The target was a SnoaL-like domain-containing protein from Actinomycetes.

Target sequence: MTTNETAVSTTSVTALYARQSHAIDNGDAAVWAGTFTPDGSFSSPTFGDPIVGTEALTRFAEGVYADLQAEGVRQRHWLNSVDVDTPASTARAYLMIVRVDAEGTPSLLRHVVITDDLAVTDTGELRVRARQVRRDP

Starting nanobody binder, numbered sequentially like the target: QVQLQESGGGLVQPGGSLRLSCIASGRTRGINIMGWFRQVPGKERTFVSGIYIKIGDTYYVNSVKGRFTISRDRAKNTVYLQMNSLKPEDTAVYYCAAESTTEFEDYWGQGTQVTVSS

This is the structural model for those sequences.
Amino acid sequence: MTTNETAVSTTSVTALYARQSHAIDNGDAAVWAGTFTPDGSFSSPTFGDPIVGTEALTRFAEGVYADLQAEGVRQRHWLNSVDVDTPASTARAYLMIVRVDAEGTPSLLRHVVITDDLAVTDTGELRVRARQVRRDP
Amino acid sequence: QVQLQESGGGLVQPGGSLRLSCIASGRTRGINIMGWFRQVPGKERTFVSGIYIKIGDTYYVNSVKGRFTISRDRAKNTVYLQMNSLKPEDTAVYYCAAESTTEFEDYWGQGTQVTVSS
């Protein structure tokens, strides 16, 4: 019986992703940034250069929410099909972003694939250490 | 939709300087990163430089570090590439690129030719 499987598991990763999605969708930028490690990174699919660290990640998430508010729209991040590699501490998932416009009409904005390197904190909490996003061609 | 328009390319001698500009128009609010790629005929487009628009972090391919500087003017939705100490190897078509946070979509300009020769 291993504690690594309990700490990095489909259940724990799915819970992390749910908290993360609610945070960015509802303007809780500090909570979203806190789902990454303090040195955590988020990589652009086109440029590849990461946003790194809590301060930069917080500013990024603040900007995302501010843009949605200015446009009068909402987004919902749906992470599903979570495929966890416990020995490697990695996860792969499909991210579907639903956009709800000012009239309340939902549409599928984007589908992407994420690949995450994960870490467990000193207090046993799961965090994203590095996120890469790939668009479908 | 986002449209990108480059300007500032041209012919310059080795050691010279050029400043490229890229103006973004259309639905630009969601753009999180802009930058430059370059392409030599028959080769793949390669990364040159990028800037995260909202936080200001900048990135460069090693071969241009110290010679090229990327900057932004958020009020004008414009990104600049100051290219100093130009070498014949820098000759290429330079493309502006942008990426949207909300759509994970990229946008590309038409390209501007930079030619470094004596």

All structures and outcomes described here came from computed predictions of the interface, not from measurements.

In the first trial, p.Arg29Lys, p.Tyr52Phe, p.Glu99Leu and p.Thr101Val were together predicted to make the binder bind far worse than the starting design. No reliable pose emerged, and the mutations were discarded. Binder Glu99, in CDR3, had hydrogen-bonded to target Ser44 and Thr46 and formed a salt bridge with Arg135. Leucine's side chain can do neither, which may have contributed, although no mutation was isolated.

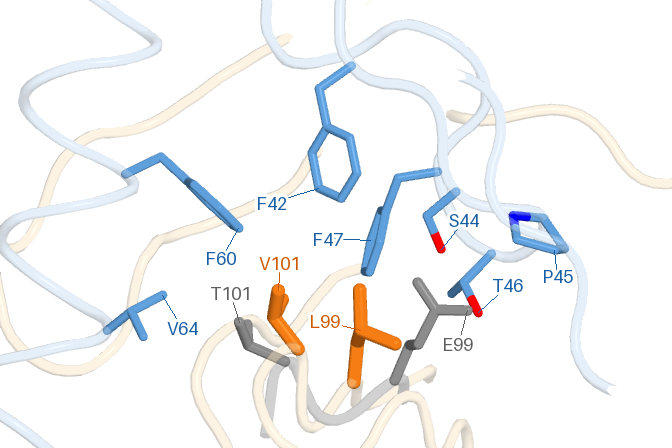
Binder p.Glu99Leu and p.Thr101Val near target Ser44, Thr46 and Phe60, with old side chains gray, new ones orange and target residues blue. The close-ups each come from a single predicted structure, whose polar contacts are dashed; the text goes by what most predictions agree on, which may be fewer bonds.

Bearing p.Arg29Tyr and p.Tyr59Leu, the binder was predicted to bind less strongly, and the starting design was kept. Binder Arg29, in CDR1, had rested against the target helix at Asp67 and Ala70, while Tyr59, in CDR2, had hydrogen-bonded to the backbone of target Pro50. The mutations removed a positive charge near an acidic surface and a hydrogen-bonding hydroxyl, but the pose was too uncertain to show which mattered.

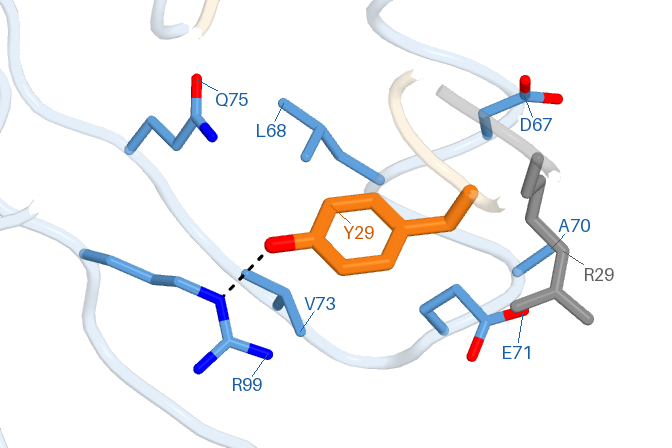
Binder p.Arg29Tyr near target Asp67, Ala70 and Glu71.

With p.Asn32Arg, p.Tyr52Ser, p.Phe104Tyr and p.Asp106Leu in place, computed binding was far weaker, and the set was dropped. No dependable pose was obtained. Serine was probably too short to replace binder Tyr52 against target Pro50 and Ile51, and leucine could not reproduce the bonds from binder Asp106 to target Thr46 and Arg135.

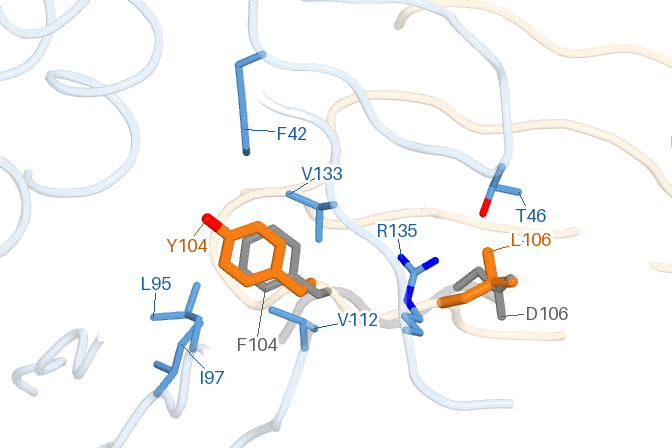
Binder p.Phe104Tyr and p.Asp106Leu near target Thr46, Ile97, Val112 and Arg135.

The combination of p.Thr58Ser, p.Glu99Gln, p.Thr101Ser and p.Thr102Ser was predicted to make the binder bind far worse, so the starting design remained. Binder Thr58 and Thr102 had made little or no contact. Glutamine kept the shape of binder Glu99 but lacked the charge that had paired with target Arg135. This was a plausible cause, though an unresolved pose left it unconfirmed.

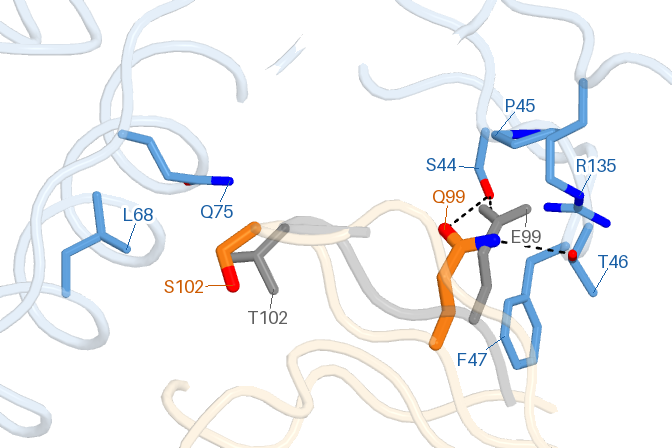
Binder p.Glu99Gln and p.Thr102Ser near target Ser44, Thr46, Gln75 and Arg135.

Carrying p.Thr102Ile, the binder was predicted to bind more strongly and became the best design so far. The threonine in CDR3 had only grazed target Gln75, Ile97 and Leu109. Isoleucine lay against Asp67, Leu68 and Glu71 of the target helix, with its backbone hydrogen-bonded to target Gln75 and Arg99. Binder Arg29 also gained a salt bridge to target Glu71. A larger nonpolar side chain apparently seated this part of the loop better.

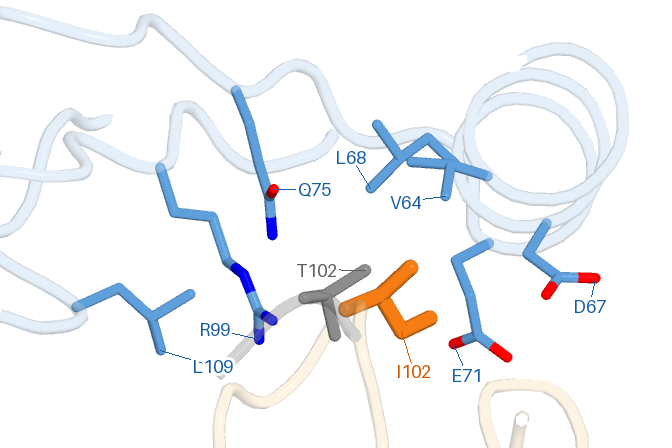
Binder p.Thr102Ile near target Asp67, Leu68, Glu71, Gln75 and Arg99.

With p.Lys54Tyr and p.Thr101Ala added, modelled binding was far stronger than for the best design so far, and both were carried forward. Binder Lys54, in CDR2, had offered only a salt bridge to target Asp67. Tyrosine hydrogen-bonded to that aspartate and also covered target Phe60, Gly63 and Val64; the absence of a side chain at Gly63 probably left room for its flat ring. Binder Ala101 touched target Phe60 as threonine had, and binder Gly30 gained a backbone hydrogen bond to target Asp67. The contacts pointed to the tyrosine, but the two contributions were not separated.

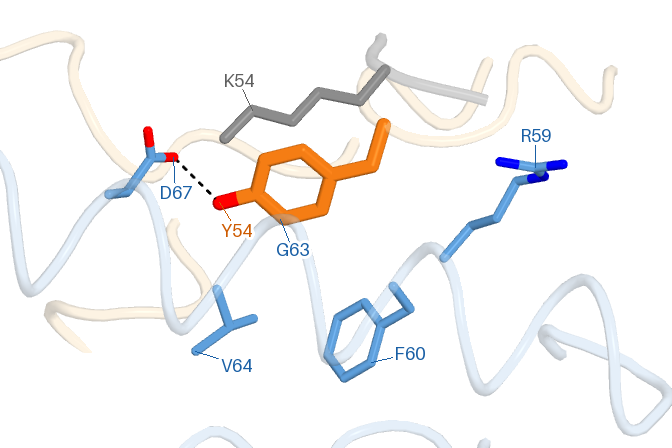
Binder p.Lys54Tyr near target Phe60, Gly63, Val64 and Asp67.

Together, p.Ile33Ala and p.Ile102Thr were expected to make the binder bind worse, and neither was kept. Binder position 33, in CDR1, still touched target Phe47, though with a smaller side chain. Threonine at 102 retained target Leu68 and Gln75 but lost Asp67 and Arg99, and binder Arg29 lost its salt bridge. This partial reversal of the earlier gain was consistent with a preference for nonpolar bulk at 102.

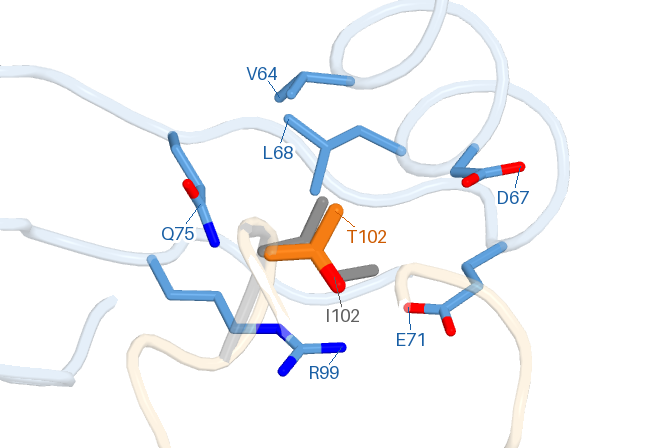
Binder p.Ile102Thr near target Asp67, Leu68, Gln75 and Arg99.

Bearing p.Arg29Met, p.Tyr52Arg, p.Tyr54Phe and p.Phe104Pro, the binder was predicted to bind far less strongly and was set aside. It could not be placed reliably on the target. Methionine removed the charge facing target Glu71, arginine replaced the ring on target Pro50, and phenylalanine lacked the hydroxyl for target Asp67. Proline, having no backbone amide hydrogen, may have disturbed the bonds from binder position 104 to target Arg110 and Arg135.

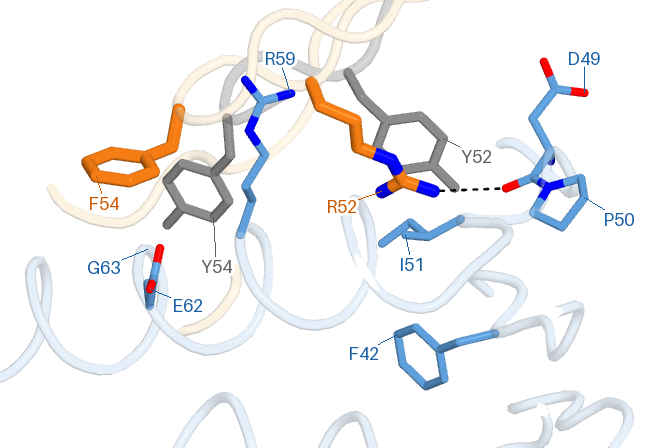
Binder p.Tyr54Phe and p.Tyr52Arg near target Asp49, Pro50, Ile51 and Gly63.

With p.Glu105Asp in place, predicted binding was about the same as for the best design so far, which kept its glutamate. Both acids at this CDR3 position lay against target Arg110 and formed a salt bridge with it. The flexible arginine presumably accommodated either length.

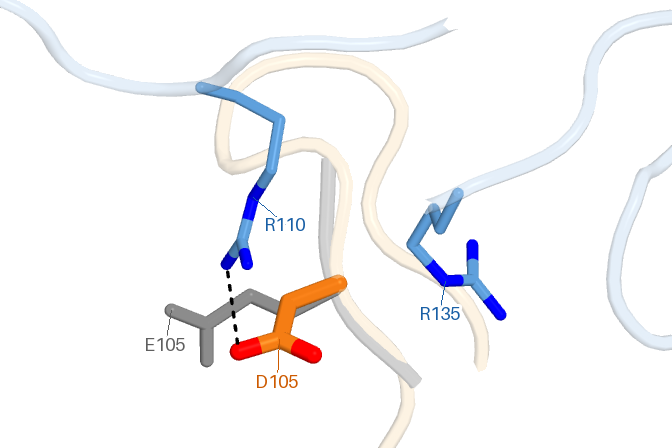
Binder p.Glu105Asp near target Arg110 and Arg135.

The mutations p.Arg27Asn, p.Ile33Met, p.Tyr52Met and p.Asp106Ser were predicted to make the binder bind far worse and were not retained. Binder positions 27 and 106 lost their salt bridges to target Glu71 and Arg135, respectively, although serine still hydrogen-bonded to the latter. Binder Met52 kept target Ile51 but lost Pro50 and the hydrogen bond to the Asp49 backbone, whereas binder Met33 preserved contact with target Phe47. The polar losses may have been cumulative.

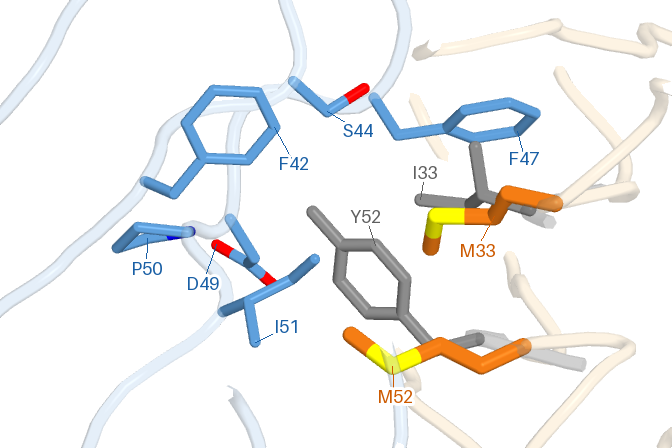
Binder p.Tyr52Met and p.Ile33Met near target Phe47, Asp49, Pro50 and Ile51.

Carrying p.Phe104Tyr alone, the binder was predicted to bind with essentially unchanged strength, so phenylalanine stayed. Either residue packed against target Ile97 and Arg110 and made backbone hydrogen bonds to Arg110 and Arg135. Tyrosine added a hydrogen bond to target His77, perhaps gaining only as much as it cost to strip water from the hydroxyl.

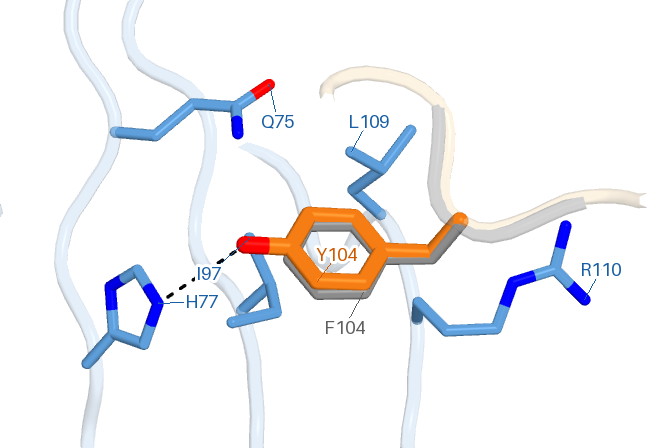
Binder p.Phe104Tyr near target His77, Ile97 and Arg110.

With p.Glu103Thr in place, computed binding was weaker, and the mutation was discarded. This CDR3 residue exchanged a salt bridge to target Arg99 for contact with Leu109 and a backbone hydrogen bond to Arg110. Binder Arg29 also lost its salt bridge, and binder Ile102 no longer reached target Asp67. In this setting, the new contacts apparently did not make up for the looser hold on the helix and the lost charge pairs.

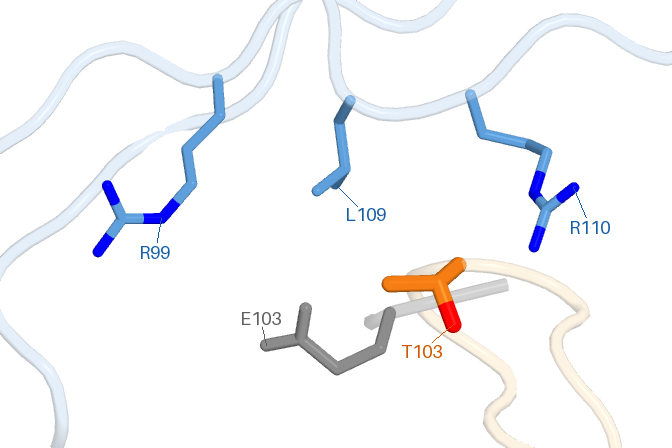
Binder p.Glu103Thr near target Arg99, Leu109 and Arg110.

On its own, p.Tyr54Met was predicted to make the binder bind far worse, and tyrosine was retained. Methionine touched only target Gly63, giving up Phe60, Val64 and the hydrogen bond to Asp67. The salt bridges of binder Arg29 and Glu103 also disappeared. This trial isolated position 54 and suggested that hydrophobicity was not enough: the helix seemed to favor a broad ring with a polar tip.

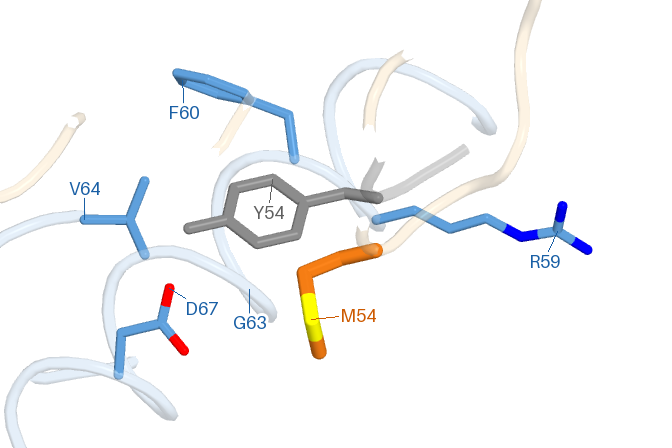
Binder p.Tyr54Met near target Phe60, Gly63, Val64 and Asp67.

Bearing p.Asn32Gly, p.Ile102Leu, p.Glu103Asn and p.Phe104Tyr, the binder was predicted to bind more strongly and became the best design so far. Binder Gly32 gave up contact with target Phe60, which binder Ile55 now reached. Binder Leu102 settled on target Val64 and Leu68, and Tyr104 occupied a largely nonpolar pocket formed by target Phe42, Pro45, Ile97, Val112 and Val133. Binder Asn103 made the same exchange of contacts as threonine had, so the salt bridge to target Arg99 was dispensable here. Because Tyr104 alone had been neutral, the gain may have reflected a joint repacking of CDR3, with no single mutation creditable.

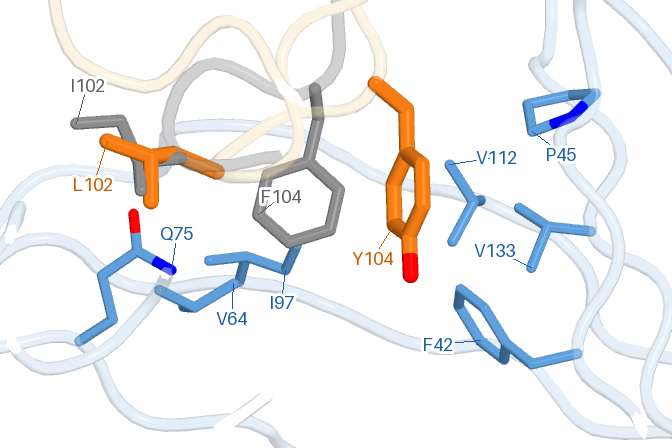
Binder p.Phe104Tyr and p.Ile102Leu near target Phe42, Val64, Ile97, Val112 and Val133.

With p.Tyr52Phe and p.Asp106Gly in place, modelled binding was weaker than for the best design so far, and both were dropped. Binder Phe52 still covered target Pro50 and Ile51 but could not hydrogen-bond to the Asp49 backbone. Binder Gly106 lost the salt bridge to target Arg135 and scarcely reached Thr46. Preserving the ring at 52 was therefore insufficient, and either polar loss could have been responsible.

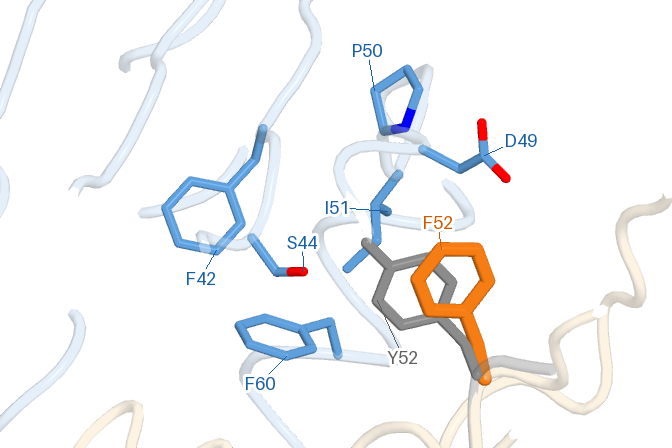
Binder p.Tyr52Phe near target Asp49, Pro50 and Ile51.

Jointly, p.Ile33Phe and p.Tyr54Gln were expected to make the binder bind worse, and the pair was not kept. Binder Phe33 extended beyond target Phe47 to Ser44, Ile51 and Phe60, although binder Tyr52 lost contact with target Pro50. Binder Gln54, like methionine before it, touched only target Gly63. Losing the tyrosine probably outweighed any benefit of the added packing.

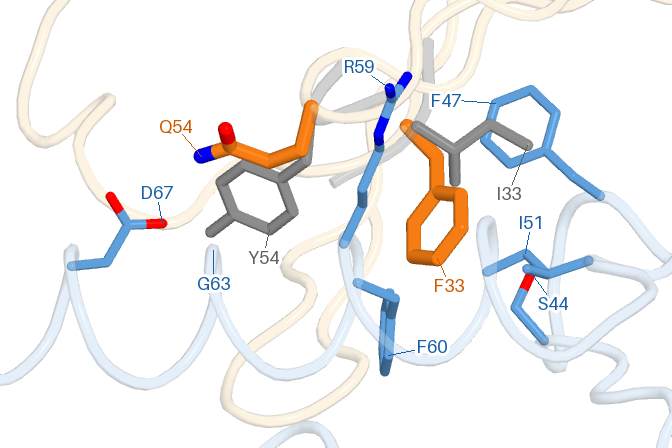
Binder p.Tyr54Gln and p.Ile33Phe near target Phe47, Ile51, Phe60, Gly63 and Asp67.

Carrying p.Tyr52Trp, p.Tyr59Lys, p.Glu99Trp and p.Tyr104Ile, the binder was predicted to bind far less strongly and was set aside. Both tryptophans reached target Phe60, but binder position 52 lost its hydrogen bond and position 99 lost its bonds to target Ser44, Thr46 and Arg135. Binder Lys59 only brushed target Pro50, and Ile104 retained just Ile97 and Val112 of the target pocket. Added bulk seemed a poor substitute for well-matched polar groups.

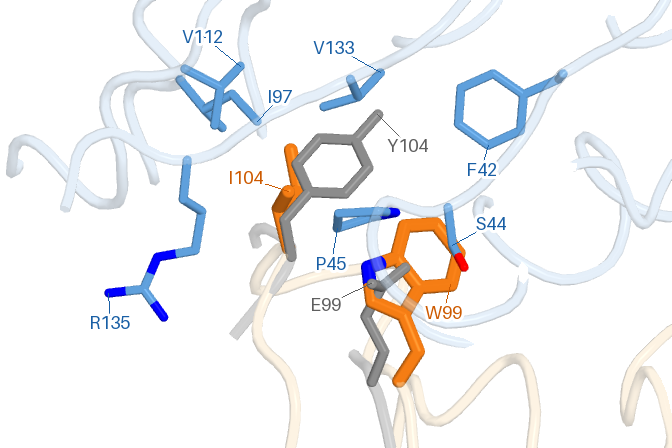
Binder p.Tyr104Ile and p.Glu99Trp near target Phe42, Ser44, Ile97, Val112 and Arg135.

With p.Ile33Asp, p.Tyr59His, p.Ala101Gln and p.Tyr104Ser in place, computed binding was far weaker, and the best design so far stood. Binder Asp33 gained a hydrogen bond to target Ser44 but set a charge against Phe47. Binder His59 lost the bond to the target Pro50 backbone, while Gln101 added target Val64 and Gln75. Binder Ser104 touched only target Leu109, and its withdrawal from the pocket was a likely contributor.

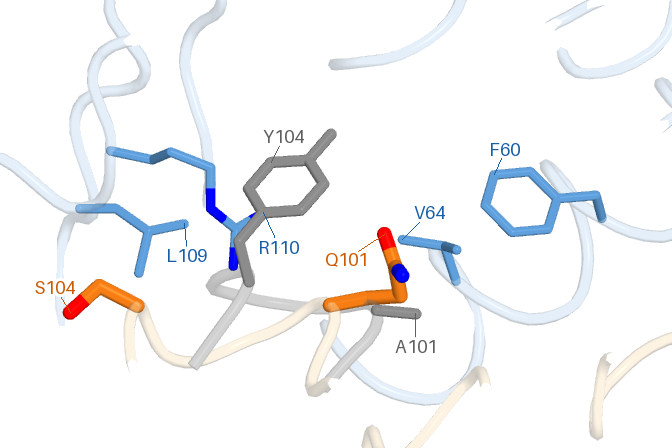
Binder p.Tyr104Ser and p.Ala101Gln near target Phe60, Val64, Leu109 and Arg110, with the old binder superimposed on the new pose.

The best design overall carried p.Asn32Gly, p.Lys54Tyr, p.Thr101Ala, p.Thr102Leu, p.Glu103Asn and p.Phe104Tyr. Its interface was modelled with confidence, and it was predicted to bind far better than the starting nanobody.

Its sequence was: QVQLQESGGGLVQPGGSLRLSCIASGRTRGIGIMGWFRQVPGKERTFVSGIYIYIGDTYYVNSVKGRFTISRDRAKNTVYLQMNSLKPEDTAVYYCAAESALNYEDYWGQGTQVTVSS

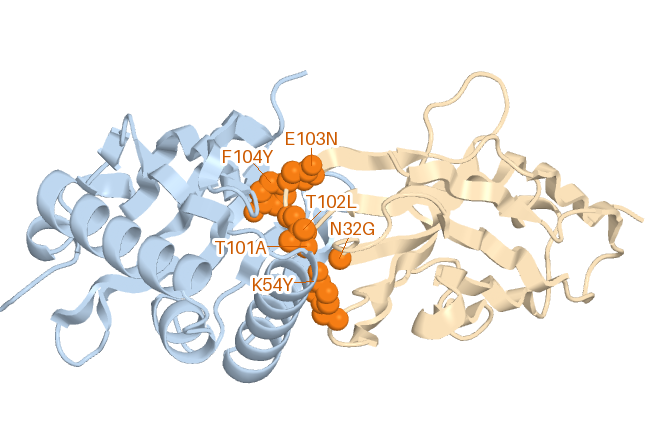
The whole final complex, with the target pale blue, the binder pale orange and side chains that differ from the start as orange spheres.

The predictions most clearly favored two binder residues against the target helix: tyrosine at 54, covering Phe60, Gly63 and Val64 while bonding to Asp67, and isoleucine or leucine at 102, beside Leu68. They also favored an aromatic ring at binder position 104 for the pocket around target Ile97, with phenylalanine and tyrosine equivalent when compared directly. Either acid served at binder position 105, opposite target Arg110. The preference at binder position 103 depended on context, with threonine unfavorable alone and asparagine accepted in combination.

Evidence from combined mutations, and therefore less certain, favored keeping binder Glu99 and Asp106 against target Thr46 and Arg135, binder Tyr52 and Tyr59 bonded to the target backbone at Asp49 and Pro50, and binder Arg29 near target Glu71. Isoleucine at binder position 33 and alanine at 101 remained against target Phe47 and Phe60, respectively. The changes to avoid, by these predictions, were replacing the rings at 54 or 104 with nonaromatic side chains, neutralizing the acids facing target Arg135, and trading the tyrosines' hydrogen bonds for nonpolar contact alone.